Reading an antibody interface on a DUF2093 protein

The surface this antibody Fv covers is a patch of strands and loops, rich in prolines and other nonpolar side chains, with a lysine and an arginine among them. It belongs to a DUF2093 domain-containing protein from Alphaproteobacteria. All structures and binding effects here are model predictions, and experiments might show something different.

Target sequence: MTSVPSPATLHYGDGEFAVLKPGPFVLCAVSGRPIPLEILRYWSVEHQEPYFSPAEALSRMVDQ

Starting design: VH: EVQLQQSGAELVRAGSSVKMSCKASGYTFTDFVMNWVKQRPGQGLEWIGYINPYDGTAKYNEKFKGKTTLTVDKSSSTAYMQLRSLTSEDSAVYFCARMTYEEFATFLDYWGQGTTLTVSS VL: DISMTQGTSSLSARLGDRVTISCRASQDIDGYLNWYQQKPDGTVSLLIYYASKLASGVPSRFSGSGSGTDYSLTISTLEQEDIATYFCQQQLDIPYTFGGGTKLEIK

The predicted pose of the binder on its target:
């Protein structure tokens, strides 16, 4: 996938994401935790940001 | 070799703003998130925030929101931190530090030499 | 916010001693704990990441251990160049936070 330990840049769609810049992980927008791409499951299409778990996603909605 | 070269010491008046720099070399600047850390004399370290230089996305410690703005200039491989409305509490050494990733963890593998800020009344 | 406590702010030991520095988190940080060394000239460098992983170029006399809320850094055989202040740091959740530091001196 990549030999550089840099965050990926993704485009988040409904049900899937596209890789704009390769990398092994992204950073959770709420917690800053690294999320390996192979386990990334939660994101906001509207905000174009990933979440580590449903708890962080919910936290983002409340923290609006 | 990876180097983070920070701008020189600053002496500024309270109420003003300052912008300090962190020039990266020896690696692809846009590949690594840049962090900023504050150290007051005789005190510990405080994380200020980070910026992804690829797209300019930043996250801040809530304590520093409104005080701090993080930016980058990709063409010069330089990260910047601006501090506004300076008070004596802002007198500190400020570090930039590169974030890397291994085995599901992130950490700060290279640090700049620090920029000393002194705020005078 | 996750607070990090280093119970000892200053520590003196002799060359060759085994030294252990403690760090406690206010909540479980699941091993997302790093150790940094700040030399007297102000230079900061990474020693340990993810609780126990030795950073590149760091002497093997340094080791890290711990889990949950309790972590430690050990220097198996203290050397002159180890005069420094040691900081733990959690990098589980922003704001990332540091312990207050332990200043190590050789007597």
């Amino acid at each position: 996938m990549t030999s550089v330990p840099s965050p990926a840049t993704l485009h988040y769609g409904d049900g899937e994401f596209a890789v704009l810049k390769p990398g092994p992980f992204v950073l959770c927008a709420v917690s800053g935790r690294p999320i390996p791409l192979e386990i990334l499951r939660y994101w906001s299409v509207e905000h174009q940001e990933p979440y580590f778990s449903p708890a962080e996603a919910l936290s983002r909605m409340v923290d609006q | 070799e990876v180097q983070l070269q920070q701008s020189g010491a600053e002496l500024v008046r309270a109420g003003s703003s300052v912008k300090m720099s962190c020039k990266a070399s020896g690696y692809t600047f846009t590949d690594f998130v840049m962090n900023w850390v504050k150290q007051r004399p005789g005190q510990g370290l405080e994380w200020i925030g980070y910026i992804n230089p690829y797209d300019g996305t930043a996250k801040y410690n809530e304590k520093f929101k409104g005080k701090t703005t993080l930016t980058v200039d990709k063409s010069s491989s330089t990260a910047y931190m601006q501090l506004r409305s300076l008070t004596s509490e802002d007198s500190a050494v400020y570090f930039c530090a590169r974030m890397t990733y291994e085995e599901f963890a992130t950490f700060l593998d290279y640090w700049g030499q620090g920029t000393t800020l002194t705020v005078s009344s | 916010d996750i607070s990090m406590t280093q119970g000892t702010s200053s520590l003196s030991a002799r060359l060759g001693d085994r030294v252990t520095i403690s760090c406690r988190a206010s909540q479980d940080i699941d091993g997302y704990l790093n150790w940094y060394q700040q030399k007297p000239d102000g230079t900061v460098s990474l020693l340990i990441y993810y609780a126990s992983k030795l950073a590149s170029g760091v002497p093997s006399r340094f080791s890290g251990s711990g889990s949950g809320t309790d972590y430690s850094l050990t220097i198996s055989t203290l050397e002159q160049e180890d005069i420094a202040t040691y900081f733990c740091q959690q990098q589980l959740d922003i704001p990332y936070t540091f312990g207050g530091g332990t200043k190590l001196e050789i007597k």

Binder residues carry H: for the heavy chain or L: for the light, numbered sequentially along each chain; unprefixed residues are the target's. At the start, the heavy chain's CDR-H1 and CDR-H2 loops flank K21, CDR-H3 covers P24, F25, P34 and P36, and the light chain's CDR-L3 follows V30 through R33. Each mutant is compared with its parent, the best design so far.

1. How does L:K53N/L:D93E affect affinity for the target? Predicted affinity increases, and this mutant becomes the parent. In CDR-L3, L:D93 only grazes S31 and R33, whereas the longer glutamate settles against S31. H:Y101 also picks up P5. Position L:53, in CDR-L2, makes no lasting contact either way. Extra reach is a plausible explanation, though the two mutations are not separated.

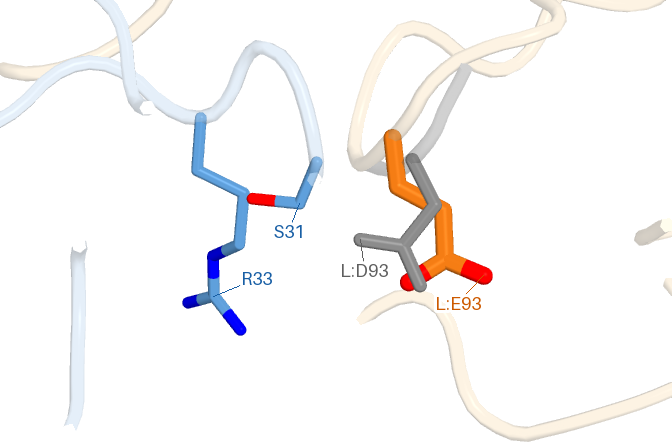
L:D93E beside target S31 and R33, with the old side chain gray, the new one orange and the target's residues blue. In every panel, a dashed line is a polar contact in that particular model; the text follows the consensus of the predictions, so the two can differ.

2. Is there any binding benefit from H:V33I? No benefit and no harm are predicted, so the parent stays. This CDR-H1 valine rests on P7; isoleucine keeps that contact and reaches L27, while H:T106 gains F25. One nonpolar branched residue replaces another, and the added contacts bring no evident reward.

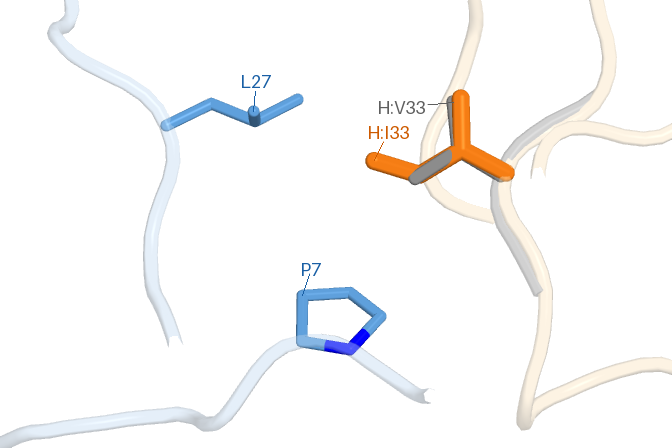
H:V33I with target P7 and L27.

3. True or false: H:D31E/H:V33T would favor binding? False; predicted binding is far worse. H:D31, in CDR-H1, lies against V4 and S6 and forms a salt bridge with K21. Glutamate offers only a backbone hydrogen bond to S6, so keeping the charge does not keep the bridge. The more polar H:T33 merely brushes P7 and L27, and H:Y101 loses P5. Either mutation could be responsible.

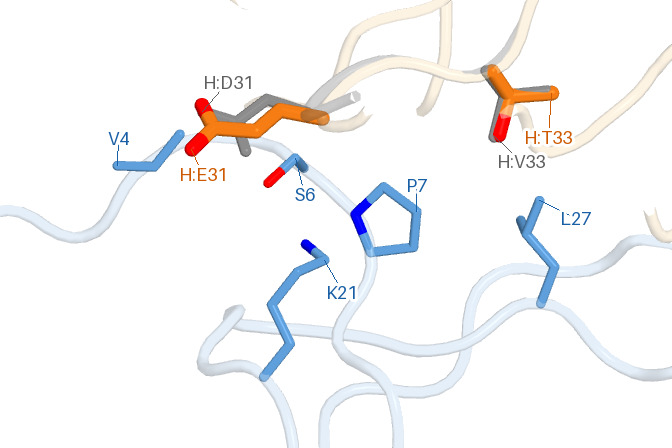
H:D31E/H:V33T with target V4, S6, P7, K21 and L27.

4. What does H:T106W/L:E93H do to affinity? Predicted affinity falls sharply. In the parent, H:T106 of CDR-H3 sits against P34 and L:E93 against S31. The mutant cannot be placed reliably on the target, so its contacts are unknown. Tryptophan may be too bulky for a threonine's space, but histidine also removes an acid near R33.

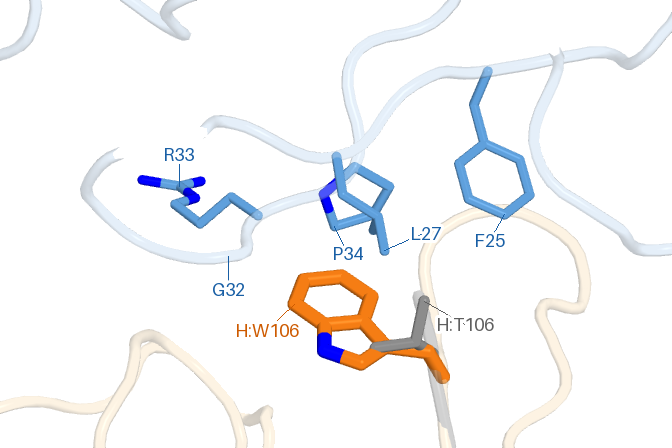
H:T106W with target F25, L27, G32, R33 and P34.

5. Does binding gain anything from H:D31T/H:Y101H? No, the pair is a serious predicted liability, with no dependable bound arrangement. Threonine lacks the charge that pairs H:D31 with K21. In CDR-H3, H:Y101 spreads over P5, P24, F25 and P34, and a smaller, more polar histidine would probably cover those rings less well.

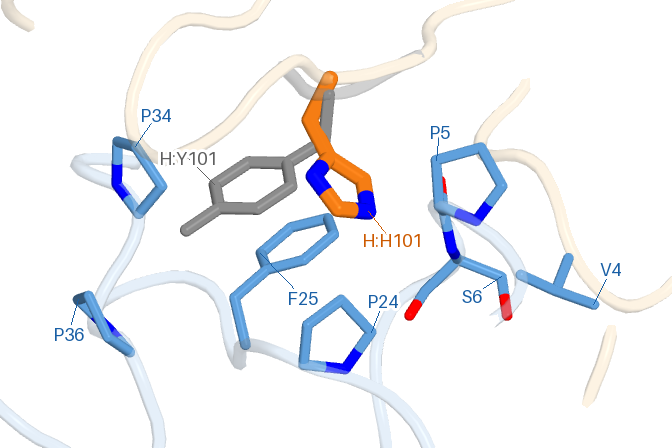
H:Y101H laid onto the earlier design's pose, with target P5, P24, F25 and P34.

6. True or false: L:I94F would strengthen binding? True, as modelled, and the mutation is carried forward. The CDR-L3 isoleucine touches S31 and shares a backbone-to-backbone hydrogen bond with it. Phenylalanine preserves both and extends over V30 and G32, while H:T106 gains F25. This lone mutation earns the credit, probably because a flat ring fits well over a loop of small residues.

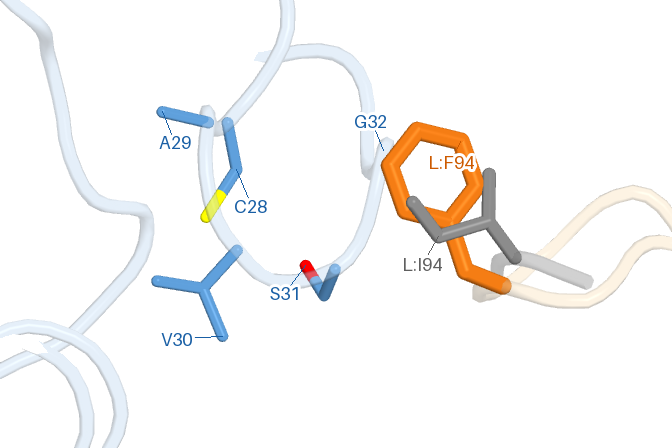
L:I94F against the target loop from C28 to G32.

7. Which way does H:Y54E/L:Y32H move affinity? Predicted affinity rises, making this the new parent. In CDR-H2, H:Y54 leans on T9 and K21. Glutamate gives up T9 but stays against K21 and adds a salt bridge to it. The backbone of H:T30 now hydrogen-bonds to K21 too, and L:E93 meets R33. Position L:32, in CDR-L1, only skims P34 before and after. Better pairing with the lysine is the likelier cause, although neither mutation is tested alone.

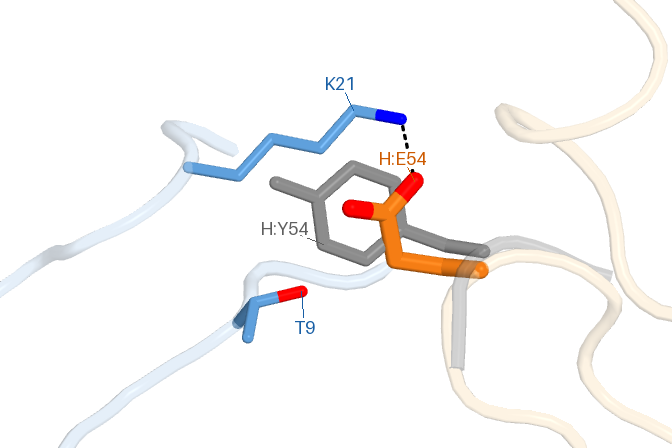
H:Y54E with target T9 and K21.

8. Is H:D31L/H:T106D any help to binding? No, it is predicted to do great harm, and the mutant finds no trustworthy placement. Leucine cannot maintain the salt bridge from H:D31 to K21, while aspartate brings charge to where H:T106 meets nonpolar F25 and P34. Both look like chemical mismatches, and their costs cannot be told apart.

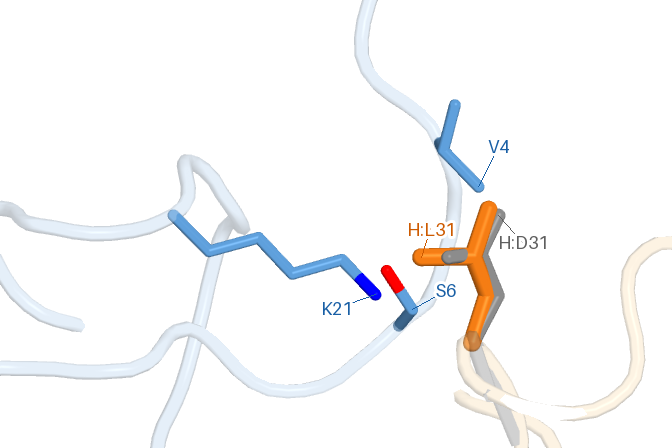
H:D31L laid onto the earlier design's pose, with target V4, S6 and K21.

9. True or false: H:T106M/L:E93L would improve binding? False; the prediction is much worse. Methionine keeps P34 but trades F25 for L27, and leucine scarcely reaches S31 where glutamate met both S31 and R33. H:V33 gains P7 and L:D30 forms a salt bridge with R33, yet packing is lost between H:K59 and A29, H:M99 and L27, and L:F94 and V30. The fit appears to shift broadly.

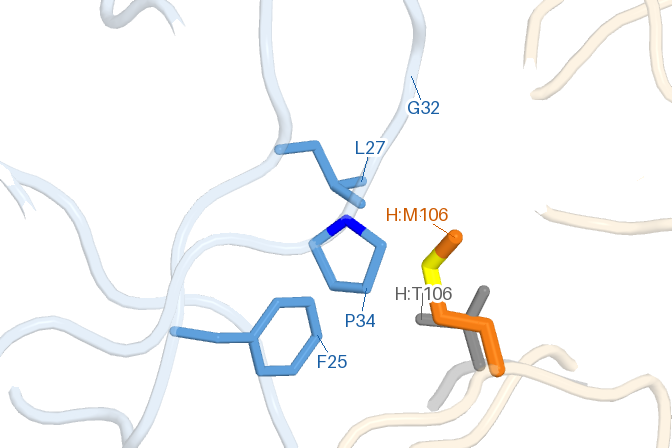
H:T106M with target F25, L27, G32 and P34.

10. How does affinity respond to H:K59S/H:Y101R? Computed affinity drops steeply, and the binding arrangement becomes uncertain. H:K59, in CDR-H2, lies against A29 and hydrogen-bonds to its backbone, a reach serine probably cannot match. Arginine replaces the ring of H:Y101 with a flexible, charged side chain, presumably a poor partner for P24, F25 and P34.

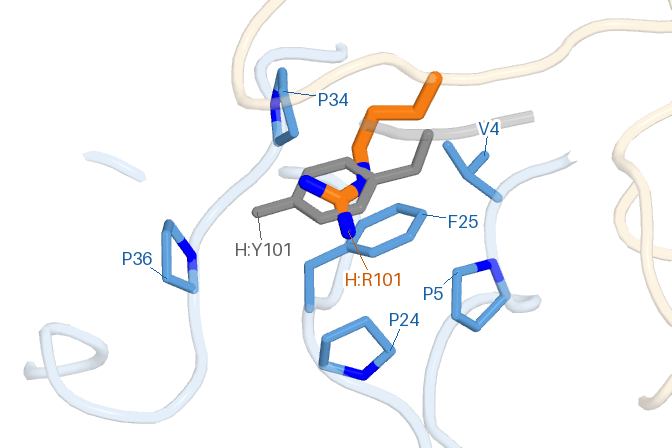
H:Y101R with target P24, F25, P34 and P36.

11. Does L:Y96R offer a binding advantage? No, it is a major predicted liability by itself. This CDR-L3 tyrosine hydrogen-bonds to the backbone of G32. Arginine bonds to the backbones of both S31 and G32 and presses against G32, and H:V33 gains P7. However, packing disappears between H:K59 and A29, H:T106 and F25, and L:E93 and R33. A larger local hydrogen-bond network seems not to repay disturbing the neighbors.

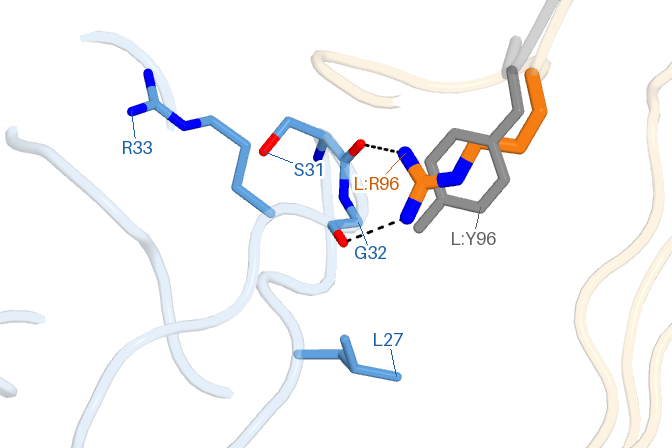
L:Y96R with target L27, S31, G32 and R33.

12. True or false: H:K59G/H:Y101R would favor binding? False; it is predicted to disfavor binding heavily, and no reliable complex emerges. Glycine has no side chain to reach A29, and arginine again removes the ring over P24, F25 and P34. The resemblance to mutant 10 cannot tell us which position matters more, since both change each time.

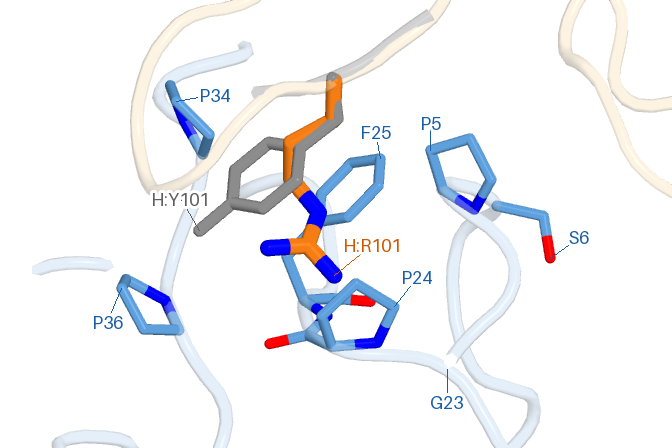
H:Y101R laid onto the earlier design's pose, with target P24, F25, P34 and P36.

13. What is the effect of H:N52I/L:Y96W on affinity? Predicted affinity decreases greatly. In CDR-H2, isoleucine rests on P7, which asparagine hardly touches. Tryptophan, lacking tyrosine's hydroxyl, loses the bond to G32 and keeps no regular contact. H:V33 gains P7, H:Y101 gains P5, and L:E93 forms a salt bridge with R33. But H:T30 and H:D31 lose their bonds to K21, and H:K59 its bond to A29. Those polar links apparently outweigh the gains.

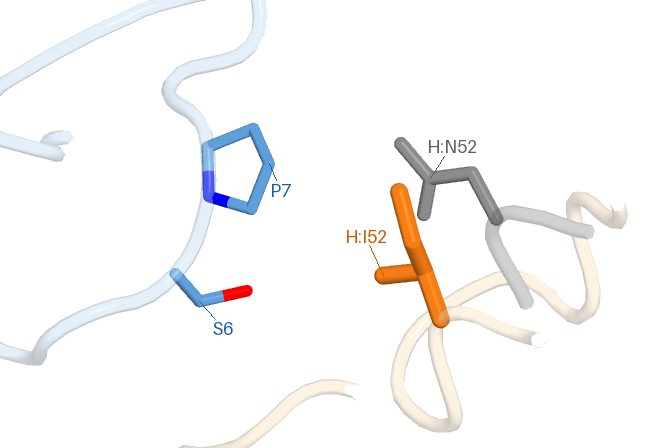
H:N52I with target S6 and P7.

14. Is there a binding benefit in H:Y50R/L:F94I? None; the computed penalty is large. H:Y50, in CDR-H2, lies against nonpolar L27, while arginine only brushes L27 and G32. Isoleucine at L:94 retains S31 and G32 but loses V30. H:M99 leaves L27 and L:Y96 loses its G32 bond, though H:V33 gains P7 and L:E93 forms a salt bridge with R33. Mutant 6 suggests the return to isoleucine costs something, and arginine may add to that.

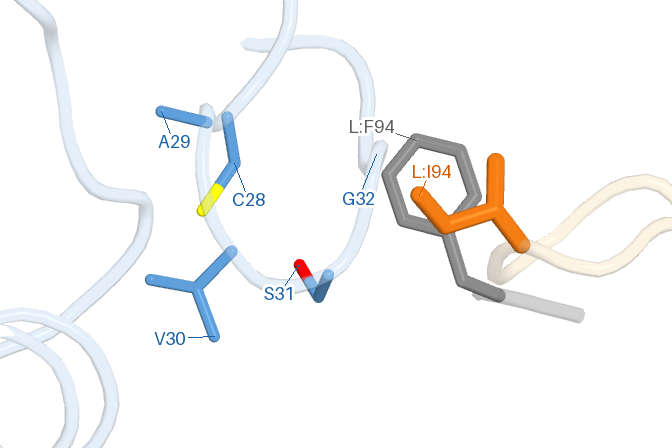
L:F94I against the target loop from C28 to G32.

15. True or false: H:T100G/L:E93D would enhance binding? False; modelled binding is far poorer. Glycine removes the faint contact of H:T100 with P5 and may loosen CDR-H3. Aspartate barely reaches S31 and misses R33, both of which glutamate meets. H:Y101 gains P5, while H:T106 loses F25. This agrees with mutant 1 on length at L:93, but these modest contact changes do not fully explain so large a drop.

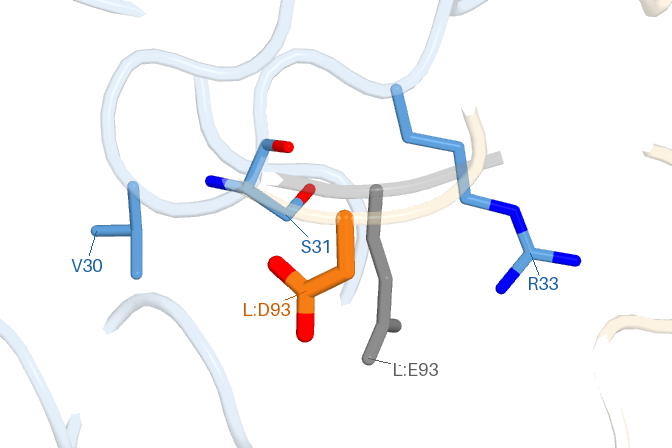
L:E93D with target V30, S31 and R33.

16. Where does H:Y101R/H:A105M take affinity? Far down, by prediction, with no credible placement on the target. Arginine again replaces the tyrosine covering P24, F25 and P34, and methionine adds bulk to CDR-H3 where alanine just grazes P34. Every mutant that changes H:Y101 fares this way, which implicates the tyrosine, although each carries a second mutation.

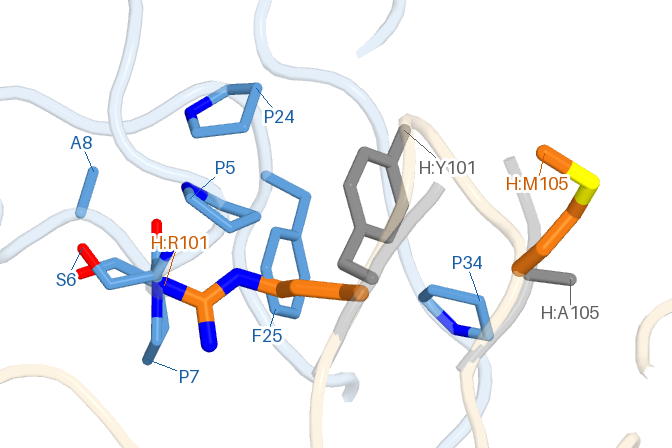
H:Y101R/H:A105M laid onto the earlier design's pose, with target P5, P24, F25 and P34.

The best design overall is mutant 7, carrying H:Y54E and L:Y32H/L:K53N/L:D93E/L:I94F. Its interface is modelled with confidence, and its predicted binding is far better than the starting design's.

Final design: VH: EVQLQQSGAELVRAGSSVKMSCKASGYTFTDFVMNWVKQRPGQGLEWIGYINPEDGTAKYNEKFKGKTTLTVDKSSSTAYMQLRSLTSEDSAVYFCARMTYEEFATFLDYWGQGTTLTVSS VL: DISMTQGTSSLSARLGDRVTISCRASQDIDGHLNWYQQKPDGTVSLLIYYASNLASGVPSRFSGSGSGTDYSLTISTLEQEDIATYFCQQQLEFPYTFGGGTKLEIK

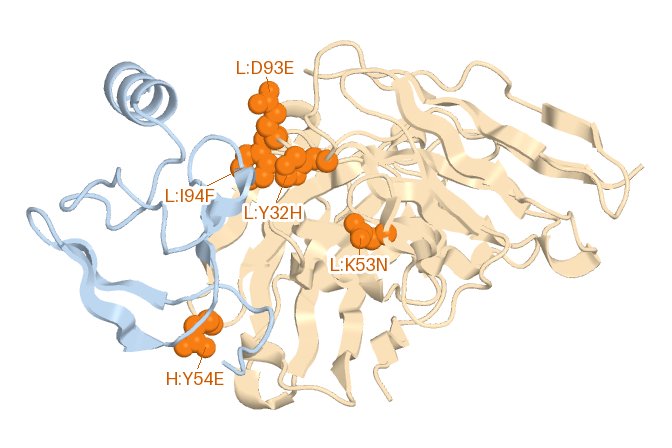
The whole final complex, with the target pale blue, the binder pale orange and side chains that differ from the start as orange spheres.

So what does this target want? Around K21, the predictions favor acids: aspartate at H:31 and glutamate at H:54. Over P24, F25, P34 and P36, they favor the rings of H:Y101 and H:F104 beside a compact, uncharged H:T106, with H:Y50 and H:M99 covering L27. Along A29 to R33, they favor the long lysine at H:59, glutamate at L:93, phenylalanine at L:94 and tyrosine at L:96. Only the last two preferences rest on single mutations; the others come from paired changes or retained contacts.

The predictions argue against arginine in place of the tyrosines at H:50, H:101 and L:96, against bulk or charge at H:106, and against shortening H:59 or L:93. They also discourage trading away the bonds to K21 or to the A29 and G32 backbone for extra contacts elsewhere.